# Mutations in a nanobody modelled against Q9W197

The target was the protein with UniProt accession Q9W197.

Target sequence: RLRLQDIPALTQDHCRMRDPAEVERIINEFVIGGPERMQIVSDFDYTITKQRTEDGGAVPSSFGIFNACQSLPENFKAETDKLYHKYRPIEIDPHMPIAEKVQYMIEWWTKSGELTSGFPFDQSEIDQIASKYTHALRDRTHEFFADLQRLGIPTLVFSAGLGNSVVSVLRQANVLHPNVKVVSNFLQFRDGLLDGFQQPMIHTFNKNETVLNETSEYYDLVHTRDHIIVMGDSIGDADMASGVPASSHIMKIGFLFDHVEANMKKYMDTFDIVLVDDQTMDVPRTLLSLIEKQHKLNLE

Starting nanobody, numbered sequentially along the chain: EVQLVESGGGLVQPGGSLRLSCAASGFTISSNYYIGWVRRAPGKGEELVAYIYPSGGSTYYADSVKGRFTISADISKNTAYLQMNSLRVEDTAVYYCARGYPSHYRSWGFDYWGQGTLVTVSS

This is the structural model for those sequences.
Amino acid sequence: RLRLQDIPALTQDHCRMRDPAEVERIINEFVIGGPERMQIVSDFDYTITKQRTEDGGAVPSSFGIFNACQSLPENFKAETDKLYHKYRPIEIDPHMPIAEKVQYMIEWWTKSGELTSGFPFDQSEIDQIASKYTHALRDRTHEFFADLQRLGIPTLVFSAGLGNSVVSVLRQANVLHPNVKVVSNFLQFRDGLLDGFQQPMIHTFNKNETVLNETSEYYDLVHTRDHIIVMGDSIGDADMASGVPASSHIMKIGFLFDHVEANMKKYMDTFDIVLVDDQTMDVPRTLLSLIEKQHKLNLE
Amino acid sequence: EVQLVESGGGLVQPGGSLRLSCAASGFTISSNYYIGWVRRAPGKGEELVAYIYPSGGSTYYADSVKGRFTISADISKNTAYLQMNSLRVEDTAVYYCARGYPSHYRSWGFDYWGQGTLVTVSS
Repeated sequence: RLRLQDIPALTQDHCRMRDPAEVERIINEFVIGGPERMQIVSDFDYTITKQRTEDGGAVPSSFGIFNACQSLPENFKAETDKLYHKYRPIEIDPHMPIAEKVQYMIEWWTKSGELTSGFPFDQSEIDQIASKYTHALRDRTHEFFADLQRLGIPTLVFSAGLGNSVVSVLRQANVLHPNVKVVSNFLQFRDGLLDGFQQPMIHTFNKNETVLNETSEYYDLVHTRDHIIVMGDSIGDADMASGVPASSHIMKIGFLFDHVEANMKKYMDTFDIVLVDDQTMDVPRTLLSLIEKQHKLNLE
Repeated sequence: EVQLVESGGGLVQPGGSLRLSCAASGFTISSNYYIGWVRRAPGKGEELVAYIYPSGGSTYYADSVKGRFTISADISKNTAYLQMNSLRVEDTAVYYCARGYPSHYRSWGFDYWGQGTLVTVSS
């Protein structure tokens, strides 16, 4: 039985836990189950990608990569910025009921789809721009995905961003192995022209079993995988695995980067492990290493 | 309808070479599909040998074959290839060509498989 005090990566000052005993309990359940019971559910933007480069440079979101394409209409960025400034404050409003927010998110995505319709678009532009950011993934992301592939652990990249960018970055970084699948908003084309996004729409408040239940075969494919690591950088990411059975063990890892003091309590209440200013995959990798190595030792 | 047809298997001596082909129809391999070779030796499980994303040229090789096998694709012929050099007895298996798509989460790994081609390496 492992103790947290014997896991140096989890005793660092930047690694915060509301309930260390519960984290310890979950780690030991993961070790008992081994790699064969594991699955990963992770956000992409600022979870697999860094929030800032070492030089302080910007890392674009998956939509930011798309918006940088030169073949877009000349007013496209301005119009999408208008939508962002209208709906983003609603999305993050701490007082508005989620049911009401959902109606505004549907409105936002409907209008975004209308803006993203009726013109030709060269999808290779996304690959050209994405190629500049394959080095903006968290440190040791390549090793993390290699370990997941070697251990046969199903990995879902679950993103409310733009899937075309997510796929392009991950593929060009050589981490998009067959055990990795992307659920996100993908561009739709009709007669060679953009026609908005493929359905169903994914936003902050349905990035959970609501979307995944509409694709019910997903849960059948991972039904033996009741030990889950969830990774995200925003509060909404914590519910990405909420469709699993109640008997499942879920470790929620949150990356906290902006407004740390103001957000600390909310992140600590939401995630089992909060990583402050951590731009690496070292904690997730440590968990995988423990699961593989200690499980093997227990079978001896 | 999606089809993958393997060819090029056979009997070869250790140290020899074979080239497997995987002719695809019903889709274009230049898209975001990955094409892989998976082998199954008698009484053993599946081993992912190699895969390629033809549009970007990204490749993967299992440690057991790295340096000896080369995967490639000819987009104009809609065909993927596995060049197998320095073959060993332990490479004996049925080799399956398979396709996957990163946003097709309804089947993990590969969603369409060929019928397989037997490679026998015997001394």

All structures and outcomes described here were computed, not measured in an assay.

(1) H104->Q and W108->T, both in CDR3, left predicted binding about level with the starting design, which remained the parent. W108 had lain against a broad, largely nonpolar target patch that included P154, L156, Y218, L221 and V222. Threonine kept only L221 from that patch but hydrogen-bonded to target E217, while the Q104 backbone bonded to target K181. These polar contacts may have offset the lost packing.

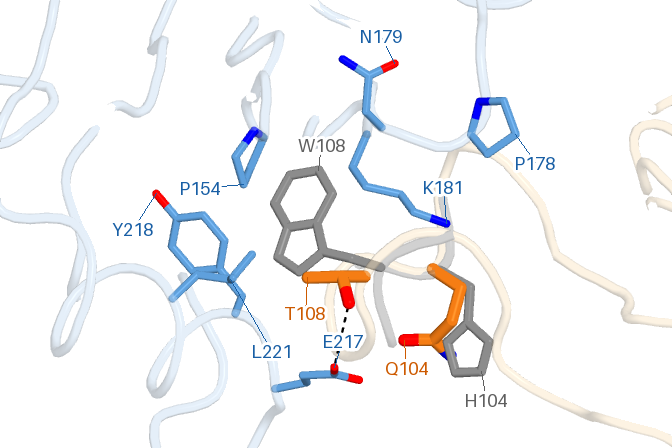
W108->T and H104->Q near target P154, K181, E217 and L221, with old side chains gray, new ones orange and target residues blue. In every panel, a dashed line is a polar contact in that particular model; the text follows the consensus of the predictions, so the two can differ.

(2) Y105->V with G109->D caused a large predicted loss, and the parent was kept. Y105 had rested on target K181, V183 and T215, and G109 had formed a backbone hydrogen bond with target P178. The variant could not be placed reliably. Valine may have been too small, or aspartate may have fitted poorly where glycine allowed a close approach.

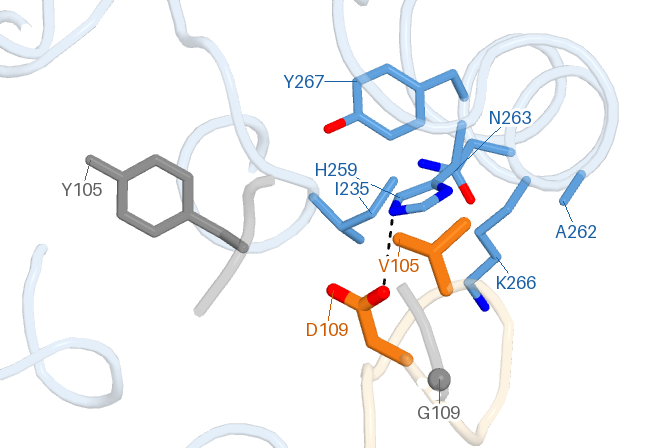
Y105->V and G109->D, with the old binder overlaid on the new pose near target H259, N263 and Y267.

(3) S103->V and R106->Y made no appreciable predicted difference and were not retained. Valine lay against target F186 as serine had, and both new residues bonded to target K181 through their backbones. Binder Y34 lost its own bond to that lysine, so the changes may have cancelled out.

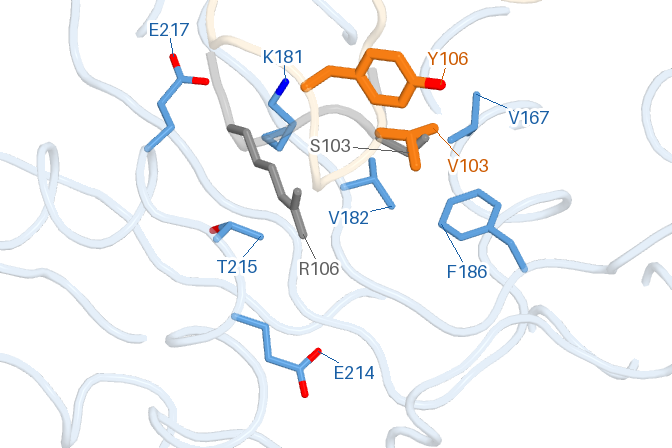
S103->V and R106->Y with target K181, F186, T215 and E217.

(4) Pairing Y101->S with R106->Y produced a predicted gain, and this variant became the parent. S101 preserved the backbone hydrogen bond to target K181, which needed no aromatic ring. Y106, like the arginine before it, only grazed the target near E217. The contacts did not explain the gain.

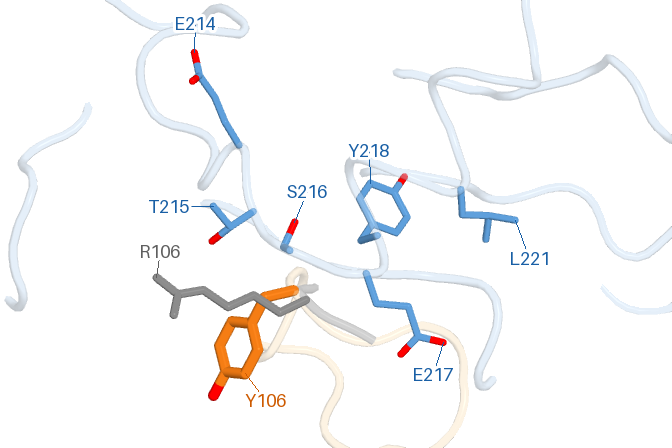
R106->Y beside target T215, E217 and L221.

(5) Y105->F gave a probable predicted loss and was set aside. Phenylalanine still lay against target K181 and V183, but the hydrogen bond to the target N213 backbone disappeared with the hydroxyl. That bond may have helped this parent, although Y105 had not made it in the starting design.

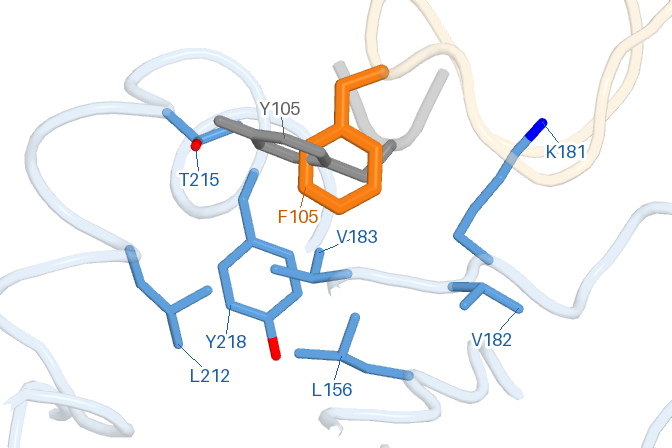
Y105->F among target K181, V183, L212 and T215.

(6) S58->N in CDR2 brought a predicted gain and was carried forward. Serine had hydrogen-bonded only to the backbone of target R171. Asparagine kept that bond, packed against the arginine and added hydrogen bonds to target R171 and N174. Its longer side chain, with an amide that can both donate and accept, probably suited this polar surface better.

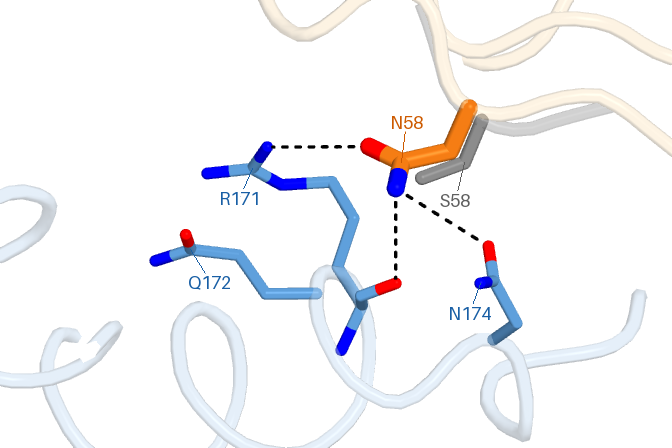
S58->N with target R171, Q172 and N174.

(7) A large predicted loss followed from S31->R with N58->S, so the parent stood. The return to serine removed the added contacts with target R171 and N174, which probably contributed, given variant 6. R31 reached target Q123 and formed a salt bridge with target D127, where S31 had made no lasting contact. That ion pair did not rescue the variant, which also lost packing on target V183 and F186.

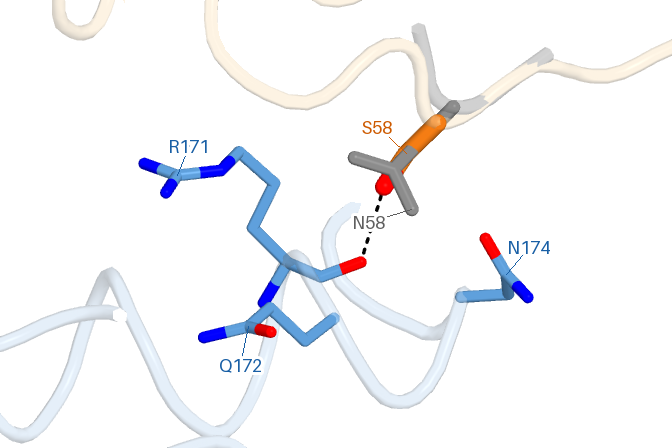
N58->S with target R171, Q172 and N174.

(8) Together, S31->P, N32->H, Y60->W and S103->V yielded a slight predicted gain and formed the next parent. H32 settled against target V167 and F186, where N32 had lacked a steady partner. W60 kept the tyrosine's packing on target Q149 and added a hydrogen bond to it. V103 stayed on target F186, and P31 only brushed target R171. Fuller packing may have helped, but no single mutation could be credited.

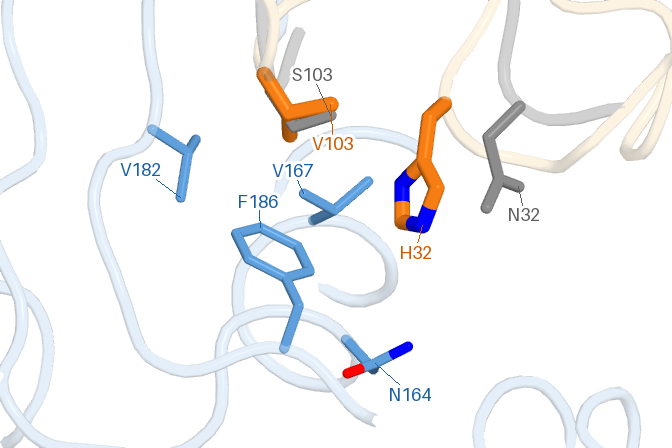
N32->H and S103->V near target V167 and F186.

(9) Y53->E, N58->Y, P102->D and Y105->M led to a large predicted loss and were discarded. In the parent, Y53 and P102 had covered target L176, N58 had bonded to target R171, and Y105 had lain along target K181 to V183. No dependable pose emerged for the variant. Placing carboxylates beside a leucine was a plausible cost, though inseparable from the other changes.

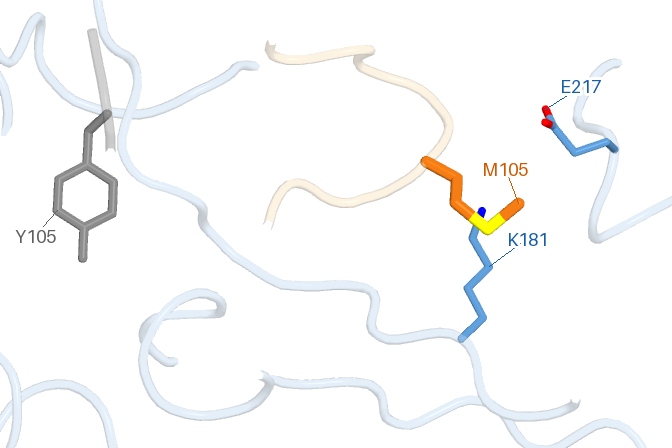
Y105->M near target K181 and E217, with the old binder overlaid on the new pose.

(10) The variant carrying I29->F, G56->S, Y105->W and Y106->K showed a slight predicted gain and replaced the parent. S56 rested against target R171, which glycine had hardly reached. W105 kept target K181 and Y218 and added L221, while giving up V182, V183 and T215. F29 had no steady target contact, and K106 had only a marginal one. The contacts thus pointed to binder positions 56 and 105 without isolating either.

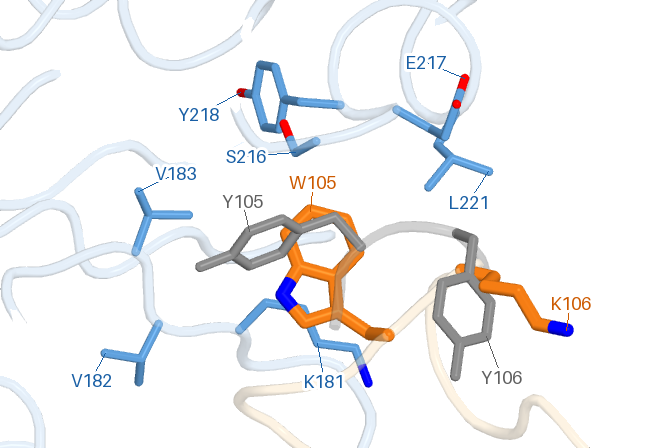
Y105->W and Y106->K with target K181, E217, Y218 and L221.

(11) Predicted binding was essentially unchanged by P31->S, H32->N and S107->N, and the parent was kept. S31 made the same backbone hydrogen bond to target R171 as proline, N32 skimmed target V167, and N107 gained a backbone bond to target K181. With these bonds running through the main chain, side-chain identity seemed to matter little.

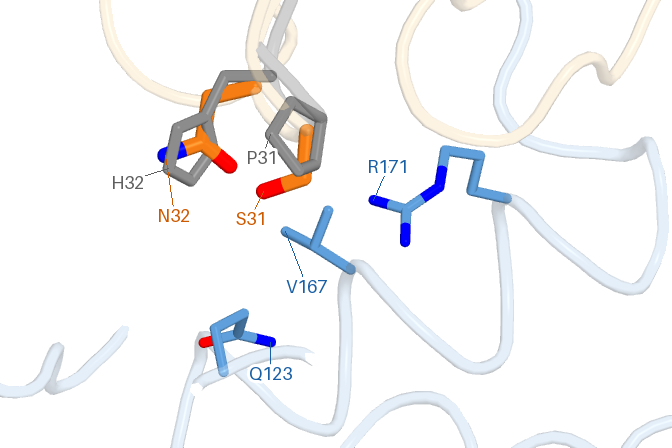
P31->S and H32->N near target Q123, V167 and R171.

(12) V103->M alone resulted in a predicted loss and was dropped. Methionine met target F186 as valine had. Some contacts formed elsewhere, but binder Y34 and G109 lost hydrogen bonds to target K181, and binder N58 lost its bond to the target R171 backbone. Since serine and valine had both been tolerated, the longer side chain may have shifted how the binder sat.

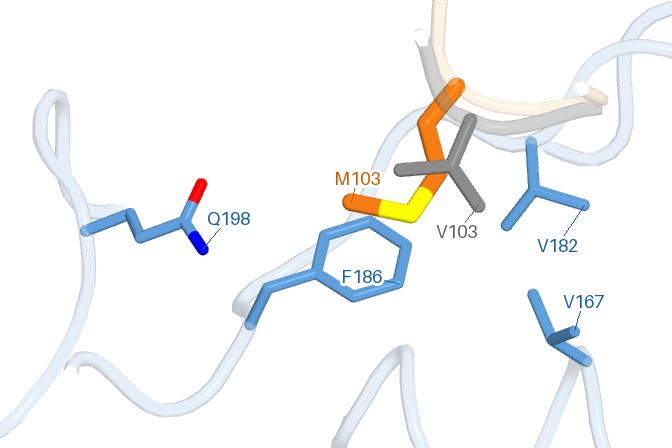
V103->M among target V167, V182, F186 and Q198.

(13) H32->Y, S55->D and S101->N were about neutral in the prediction and were not adopted. Unlike the parent's histidine, Y32 packed against target V167 and F186 and hydrogen-bonded to target N164. D55 found no steady partner, and N101 kept the backbone bond to target K181. The added contacts brought no net benefit, perhaps because binder N58 lost its bond to the target R171 backbone.

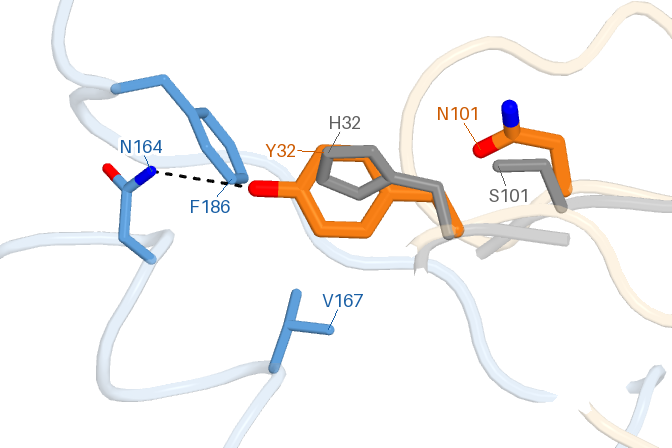
H32->Y and S101->N with target N164, V167 and F186.

(14) Y51->F in CDR2 incurred a predicted loss, leaving the parent in place. The ring still lay on target H177 and P178 but could no longer hydrogen-bond to the histidine. Binder G109 also lost its backbone bond to target P178, although neighbouring residues gained others. Because only the hydroxyl had been removed, its bond to target H177 was the likeliest explanation.

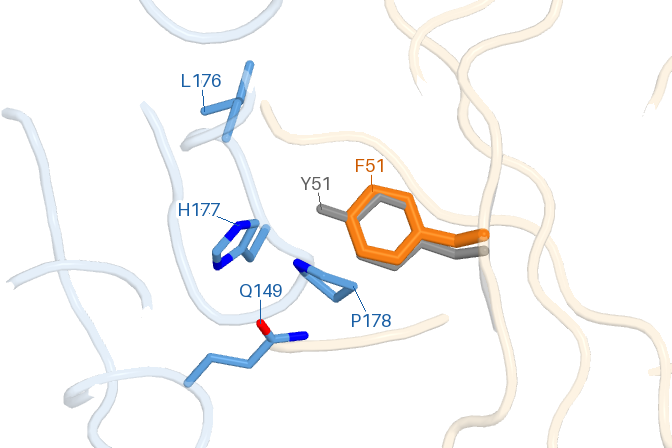
Y51->F beside target H177 and P178.

(15) H32->N, S101->N and S107->N gave neither a predicted gain nor a loss and were not kept. N32 and N107 touched the target only lightly. The backbone bond from binder position 101 to target K181 disappeared, while binder V103 formed one and binder W105 bonded to the target P178 backbone. CDR3 appeared able to exchange such contacts at little cost.

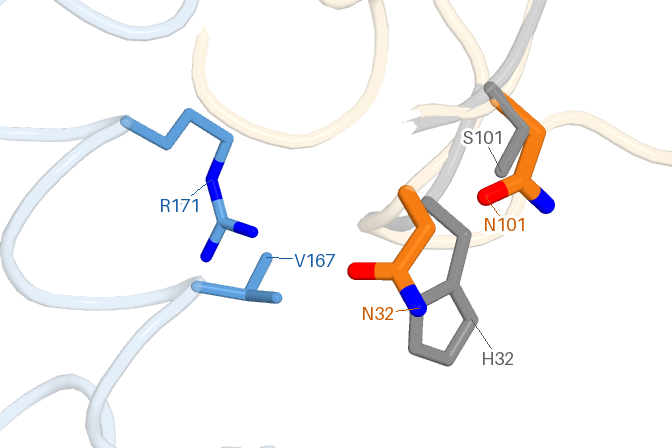
H32->N and S101->N near target V167 and R171.

The best design was variant 10, which accumulated the mutations of variants 4, 6, 8 and 10. It showed a large predicted gain over the start and had a confidently modelled interface. Its net changes were I29->F, S31->P, N32->H, G56->S, S58->N, Y60->W, Y101->S, S103->V, Y105->W and R106->K.

Final sequence: EVQLVESGGGLVQPGGSLRLSCAASGFTFSPHYYIGWVRRAPGKGEELVAYIYPSSGNTWYADSVKGRFTISADISKNTAYLQMNSLRVEDTAVYYCARGSPVHWKSWGFDYWGQGTLVTVSS

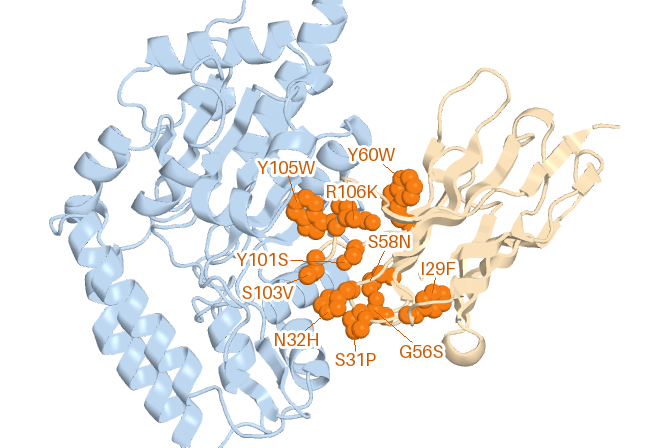
The final complex, with the target pale blue, the binder pale orange and side chains that differ from the start as orange spheres.

Overall, the predictions favored a binder that covered target L176 to V182 with rings and backbone hydrogen bonds. Binder Y34, Y51, Y53 and F110 supplied aromatic packing, while S101, P102 and G109 bonded through their main chains. The clearest side-chain preferences came from single mutations in the binder: tyrosine at 51 to bond with target H177, asparagine at 58 for target R171 and N174, and a compact residue at 103 against target F186.

Less directly, the predictions favored tyrosine or tryptophan at binder position 105, beside target K181, and accepted either at 60, against target Q149. Binder W108 covered the nonpolar patch around target L221, although threonine was tolerated alongside H104->Q. Binder positions 32, 101, 106 and 107 were permissive. The changes to avoid in the binder were removing the hydroxyl at 51 and probably at 105, placing methionine at 103, and shortening 58 to serine. Acidic residues at 53, 102 or 109, nonaromatic residues at 105, tyrosine at 58 and arginine at 31 also accompanied large predicted losses, but each was tested only in combination.